# Fitting a nanobody to a charged helical surface

The helical site on this hemerythrin-like domain-containing protein from Bradyrhizobium mixes acidic, basic and hydrophobic side chains at close quarters. A binder has to cover the hydrophobic patches while compensating the polar groups for the water they lose.

Target sequence: MDRAMELRHLAEAEEHISRADRHLSEQEVRVADLELSGHDTSLARALLETFRLALAQHVAHREHILRELGP

Starting nanobody (VHH): EVQLVESGGGLVQPGGSLRLSCAASGFDLDVYQMSWVRQAPGKGLEWVATISRITGRIDYVDSVKGRFTISRDNAKKSLYLQMNSLRAEDTAVYYCAKTNFTSSNGISRGQGTLVTVSS

All structures and binding changes here are computed predictions, not experimental observations. Numbering runs sequentially along each chain, with no antibody scheme applied.

The starting nanobody meets the target with its three binding loops, CDR1 to CDR3, and with part of its framework. Each design makes one or more swaps in the current lead, the best nanobody so far. Target residues are labelled as such, and all others are the nanobody's.

## CDR2 and the polar helix face

Ser52 sits against target Asp21 and hydrogen-bonds to it. True or false: compared with the current lead, S52H changes predicted binding very little.

Prediction: False; binding deteriorates sharply. No reliable bound arrangement emerges. A histidine ring may be too bulky to replace a small hydroxyl beside this carboxylate.

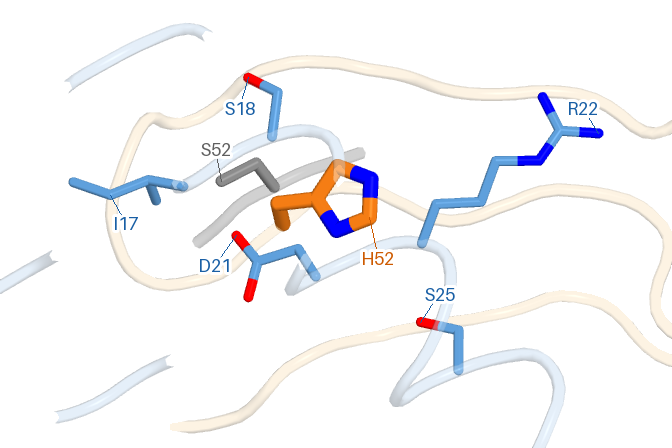
S52H near target Ser18, Asp21 and Arg22, with the old side chain gray, the new one orange and target residues blue. The close-ups each come from a single predicted structure, whose polar contacts are dashed; some don't hold up in repeat predictions, and the text doesn't count them.

Asp59 forms a salt bridge with target Arg22. Is D59G likely to harm binding?

Prediction: Yes, probably severely. The nanobody can no longer be placed with confidence. Glycine has no side chain, so the likely cost is the lost charge pair, perhaps along with a floppier backbone.

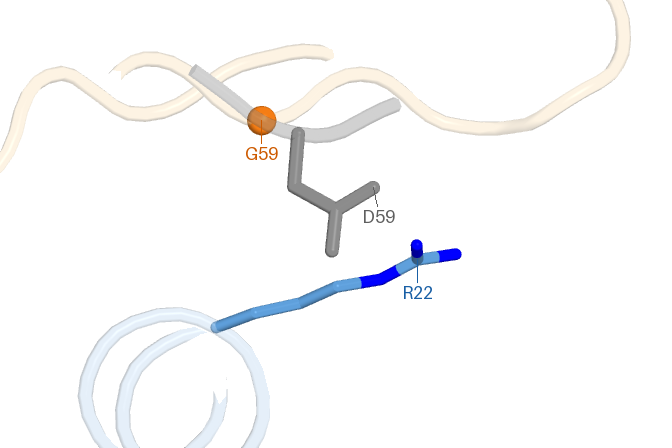
D59G beside target Arg22.

S52N puts an amide in place of the hydroxyl that bonds to target Asp21. How would you describe its expected impact on binding?

Prediction: Strongly negative, most likely. The bound geometry is uncertain. Asparagine can donate hydrogen bonds, as histidine can, which suggests that this position also needs serine's small size.

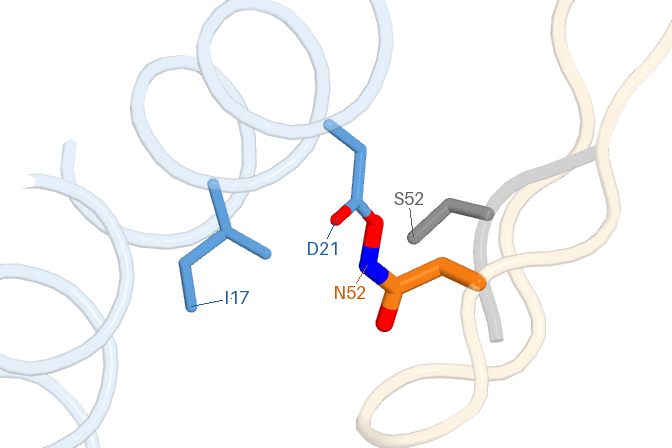
S52N with target Ile17 and Asp21.

Arg53 only grazes target Asp21. Is any binding penalty expected from R53H?

Prediction: Yes, a penalty. His53 makes no lasting contact, and Phe101 in CDR3 loses touch with target Leu24 and Leu55. The swap may shift how the loops sit, though the local contacts do not explain how.

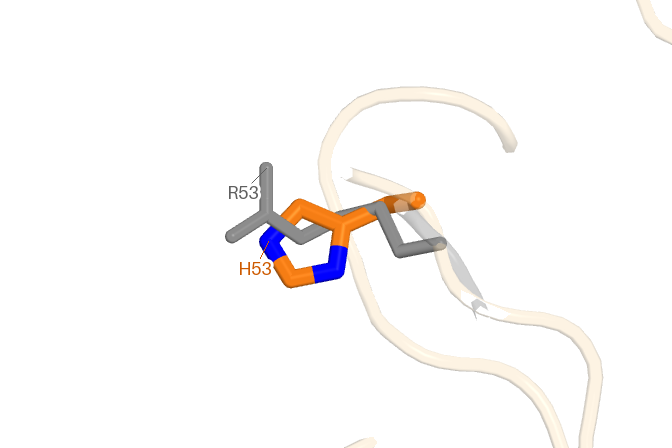
R53H, with no target residue close enough to draw.

Thr55 rests against target Glu14 and Ile17 and hydrogen-bonds to target Ser18, while Arg53 brushes target Asp21. Is R53T/T55N predicted to bind more tightly or more loosely than the current lead?

Prediction: Far more loosely. The complex has no dependable arrangement. Disturbing the threonine's contacts is a plausible cause, but the effects of the two swaps cannot be separated.

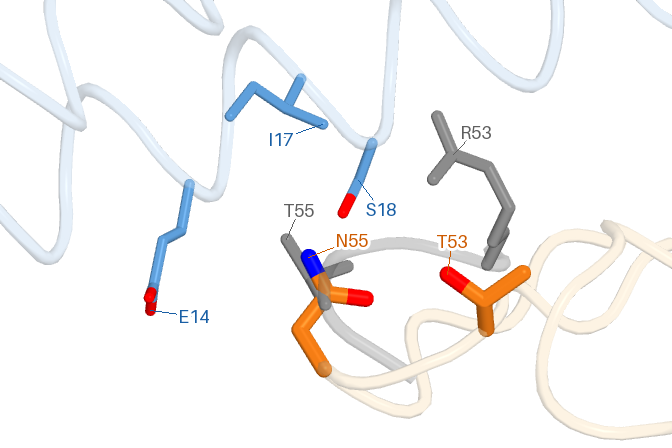
R53T/T55N laid onto the earlier design's pose, near target Glu14, Ile17 and Ser18.

Thr50 hydrogen-bonds to target Ser25. What binding outcome do you expect from T50R?

Prediction: Likely much impaired. No trustworthy placement is found. A long, positively charged side chain is probably hard to accommodate so near target Arg22.

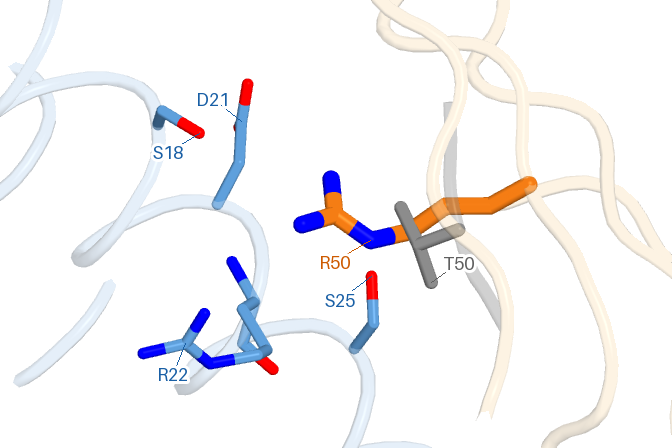
T50R among target Ser18, Asp21, Arg22 and Ser25.

## CDR3 around target Glu28

Thr99 lies against target Glu28. True or false: T99V changes predicted binding very little.

Prediction: False; binding deteriorates. Val99 still touches target Glu28, but Phe101 loses contact with target Leu55. Valine has nearly threonine's shape without the hydroxyl, so a polar group seems useful beside this acid.

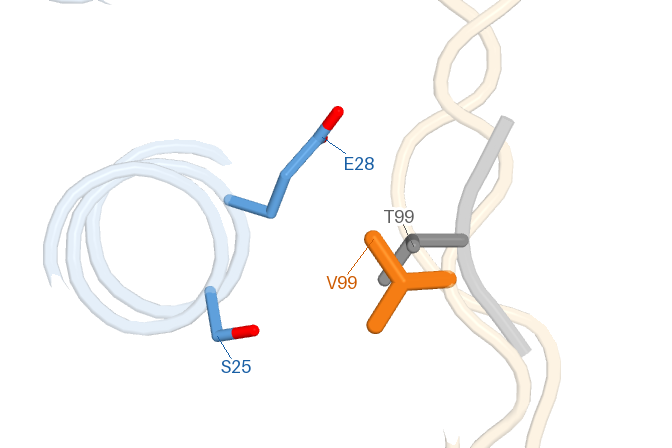
T99V near target Ser25 and Glu28.

Ile107 makes only glancing contact with target Glu28 and Ala32. Is I107F likely to harm binding?

Prediction: No, it is likely neutral. Phe107 settles against both residues, yet the added contact brings no clear benefit, and the swap is not kept.

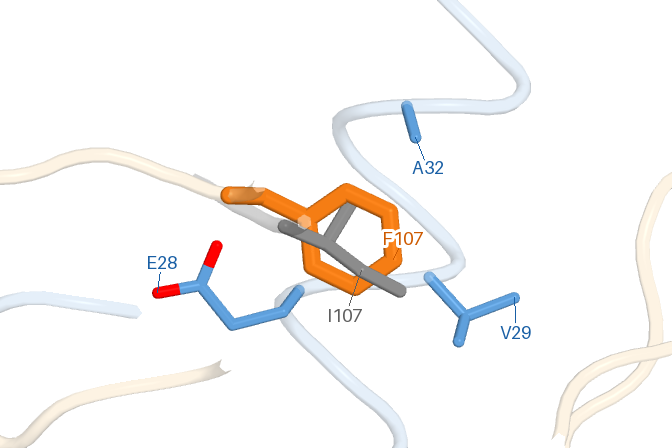
I107F beside target Glu28, Val29 and Ala32.

## The helix from target Glu14 to Ser25

Thr55 touches target Glu14 and Ile17 and bonds to target Ser18. How would you describe the expected impact of T55R on binding?

Prediction: Negative, most likely. Arg55 finds no stable partner despite the nearby acid, and Thr99 trades packing for a hydrogen bond at target Glu28. Losing the short-range contacts of Thr55 is the probable cost.

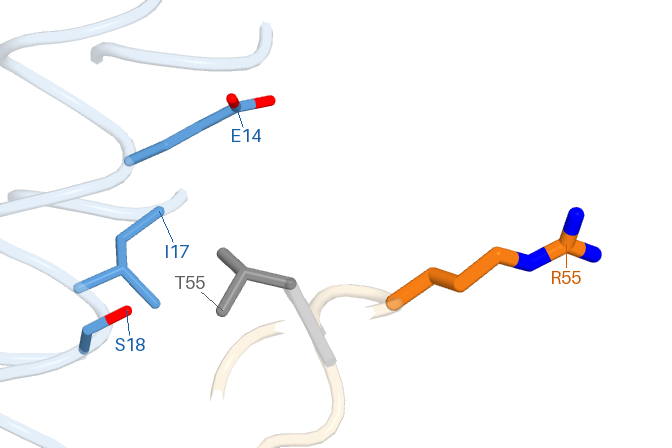
T55R with target Glu14, Ile17 and Ser18.

In CDR1, Gln33 leans on target Asp21 and hydrogen-bonds both to that residue's backbone and to target Ser25. Is any binding penalty expected from Q33Y?

Prediction: Yes, a large one. The nanobody has no convincing bound position, perhaps because a rigid aromatic ring cannot fit where the flexible amide does. The starting design remains the current lead.

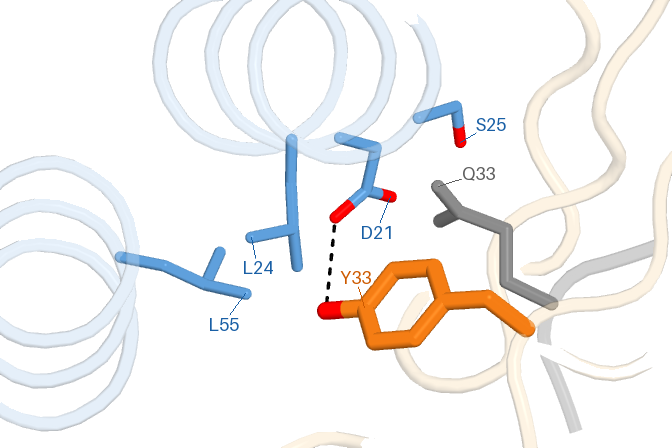
Q33Y among target Asp21, Leu24, Ser25 and Leu55.

Q33N/N105K shortens the glutamine that bonds to target Asp21 and Ser25, and replaces Asn105, a CDR3 residue with no regular target contact. Is this design predicted to be a tighter or a looser binder?

Prediction: Tighter, and it becomes the current lead. Asn33 hydrogen-bonds to target Asp21, while Lys105 has no steady partner. The Asn100 backbone gains a bond to target Glu28, and Ser52 loses its packing against target Asp21. The shorter amide may let the loops sit better, although neither swap is tested alone.

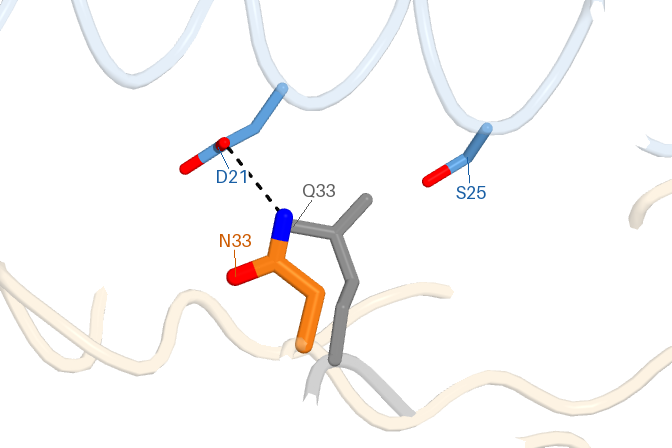
Q33N beside target Asp21 and Ser25.

T50L replaces the threonine that hydrogen-bonds to target Ser25 with a purely hydrophobic side chain. What binding outcome do you expect relative to the current lead?

Prediction: Likely improved, and the swap is carried forward. Leu50 rests against target Asp21, and framework Trp47 now bonds to target Ser25. Ile107 gains contact with target Glu28, while Thr55 and Arg57 lose packing against target Ile17 and Ser18, respectively. Leucine plausibly fills space without arginine's charge, while the tryptophan keeps the target serine satisfied.

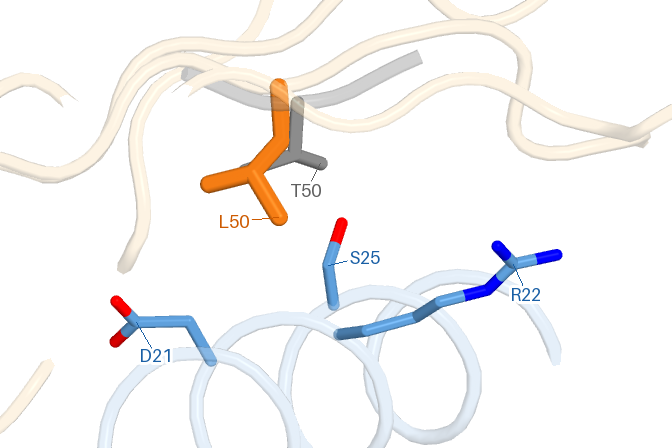
T50L near target Asp21, Arg22 and Ser25.

## Loop contacts with target Glu28 and Arg62

In the current lead, Thr99 touches target Leu24 and Glu28 and hydrogen-bonds to the latter. True or false: T99F changes predicted binding very little.

Prediction: False; binding deteriorates greatly. Phe99 presses against target Ser25 and Glu28 but cannot make the hydrogen bond. The bonds from Trp47 and Asn100 to those two residues also vanish, and Ile54 exchanges target Val59 for target Ile17. The ring appears to disrupt a polar network.

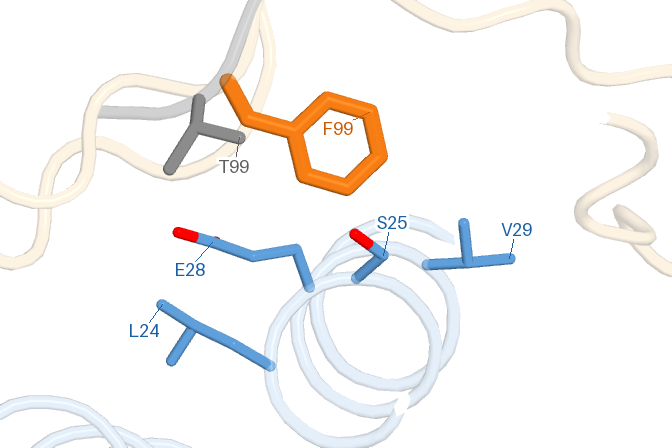
T99F among target Leu24, Ser25, Glu28 and Val29.

Ile54 in CDR2 now lies against target Val59 and Arg62. Is I54D likely to harm binding?

Prediction: Yes, it is likely harmful. Asp54 forms a salt bridge with target Arg62 and Arg57 regains packing against target Ser18, but the isoleucine's contacts are gone. The charge pair probably does not repay the lost hydrophobic contact and the cost of stripping water from aspartate.

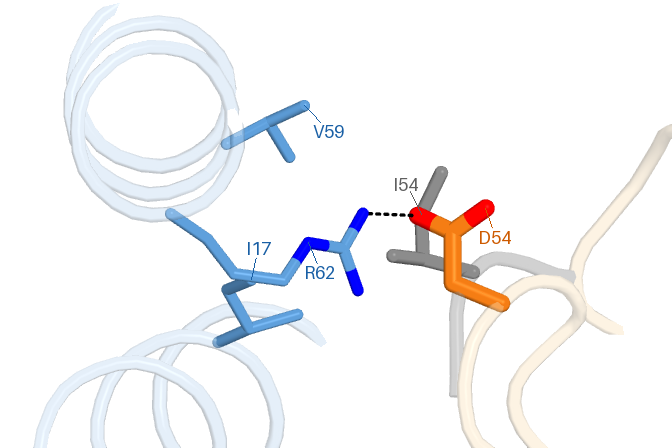
I54D with target Ile17, Val59 and Arg62.

Thr55 now touches only target Glu14, while Thr99 contacts target Leu24 and bonds to target Glu28. How would you describe the expected impact of T55Y/T99N on binding?

Prediction: Negative, most likely. Tyr55 touches target Glu14 and hydrogen-bonds to target Arg62, and Asn99 bonds to target Ser25 and Glu28. However, position 99 loses target Leu24, and Ile54 loses target Val59 and Arg62. Lost packing may outweigh the new bonds, though neither swap can be blamed alone.

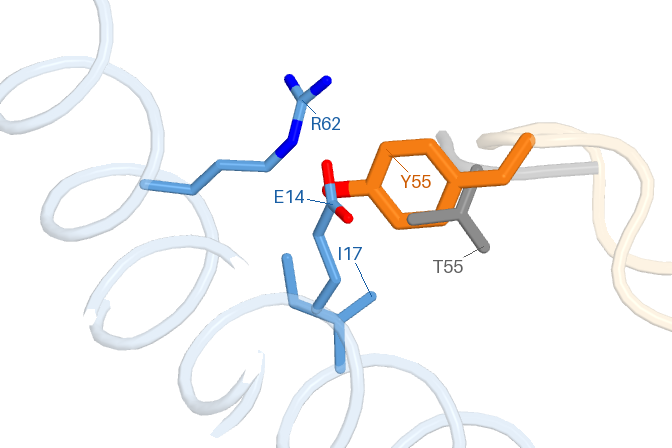
T55Y near target Glu14, Ile17 and Arg62.

## CDR3 near target Arg45 and Arg52

Thr102 has no consistent contact with the target. Is any binding penalty expected from T102D?

Prediction: None, and no bonus either. Asp102 only skims target Arg52, probably too loosely for a useful charge pair. Ile54 gains contact with target Ile17, and Trp47 loses its bond to target Ser25. The current lead stays.

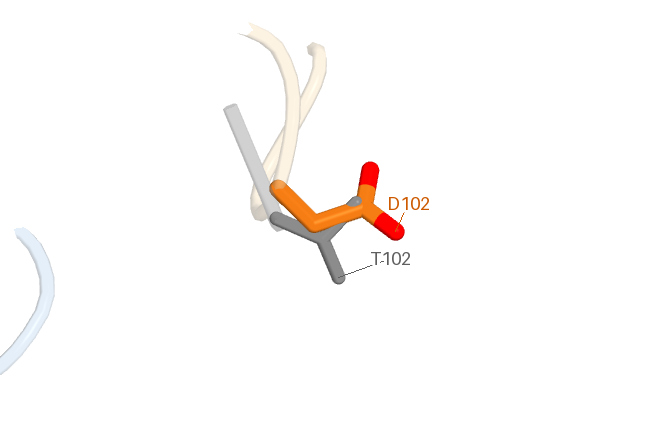
T102D, with no target residue near enough to show.

Lys105 lightly brushes target Arg45. Is K105W predicted to bind more tightly or more loosely than the current lead?

Prediction: More loosely. Trp105 makes a backbone hydrogen bond to target Arg52, and Ile54 reaches target Ile17, so the contacts do not explain the decline. The large ring itself finds no packing partner on the target.

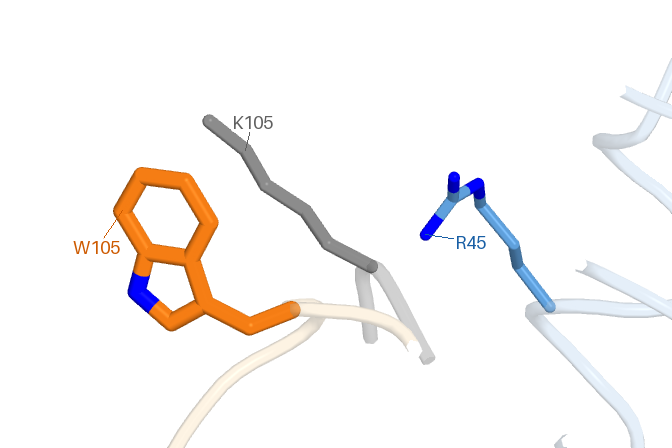
K105W beside target Arg45.

Gly106 makes only faint contact with target Glu28, Arg45, Leu48 and Arg52. What binding outcome do you expect from G106S?

Prediction: Likely improved, and the swap is kept. Ser106 hydrogen-bonds to the backbone of target Glu28 and nestles against that residue and target Val31. Ile54 gains target Ile17 and Ile107 gains target Ala32, although target Glu28 loses its packing with Thr99 and its bond to Asn100. The small side chain seems to fill a gap and anchor the loop.

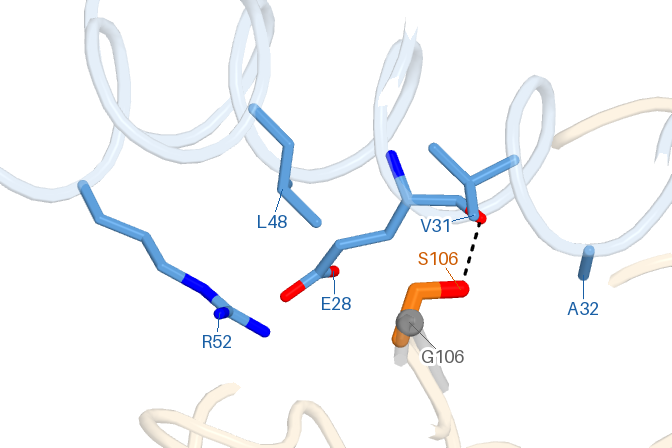
G106S among target Glu28, Val31, Ala32, Leu48 and Arg52.

## The whole interface

The best design overall carries Q33N/T50L/N105K/G106S. It is predicted to bind far better than the starting nanobody, and its interface is modelled with confidence.

Final sequence: EVQLVESGGGLVQPGGSLRLSCAASGFDLDVYNMSWVRQAPGKGLEWVALISRITGRIDYVDSVKGRFTISRDNAKKSLYLQMNSLRAEDTAVYYCAKTNFTSSKSISRGQGTLVTVSS

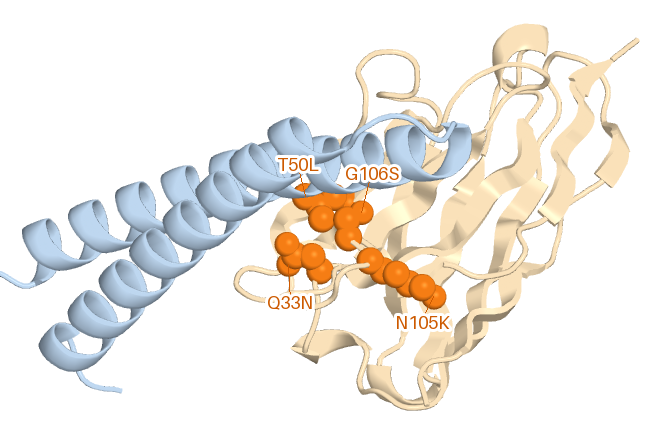
The final complex, with the target pale blue, the nanobody pale orange and the side chains that differ from the start as orange spheres.

Around target Asp21, the predictions favor compact hydrogen-bonding side chains, Asn33 and Ser52, alongside an uncharged Leu50. They favor an acid at position 59 for target Arg22, and a hydrophobic Ile54 for target Ile17, Val59 and Arg62. Arg53 and Thr55 fare best unchanged. Near target Glu28, small hydroxyl-bearing residues are preferred at positions 99 and 106.

Framework Val37, Leu45 and Trp47 cover the helix from target Arg22 to Leu36, though no swap tests them. CDR3 holds target Arg45 and Arg52 through its backbone, and positions 102 and 107 each tolerate the one swap tried.

The predictions argue against rings at positions 33, 52, 99 and 105, arginine at 50 or 55, and giving up hydrophobic contact for a new salt bridge. On this target they favor side chains that fit the available space and leave its polar groups with partners.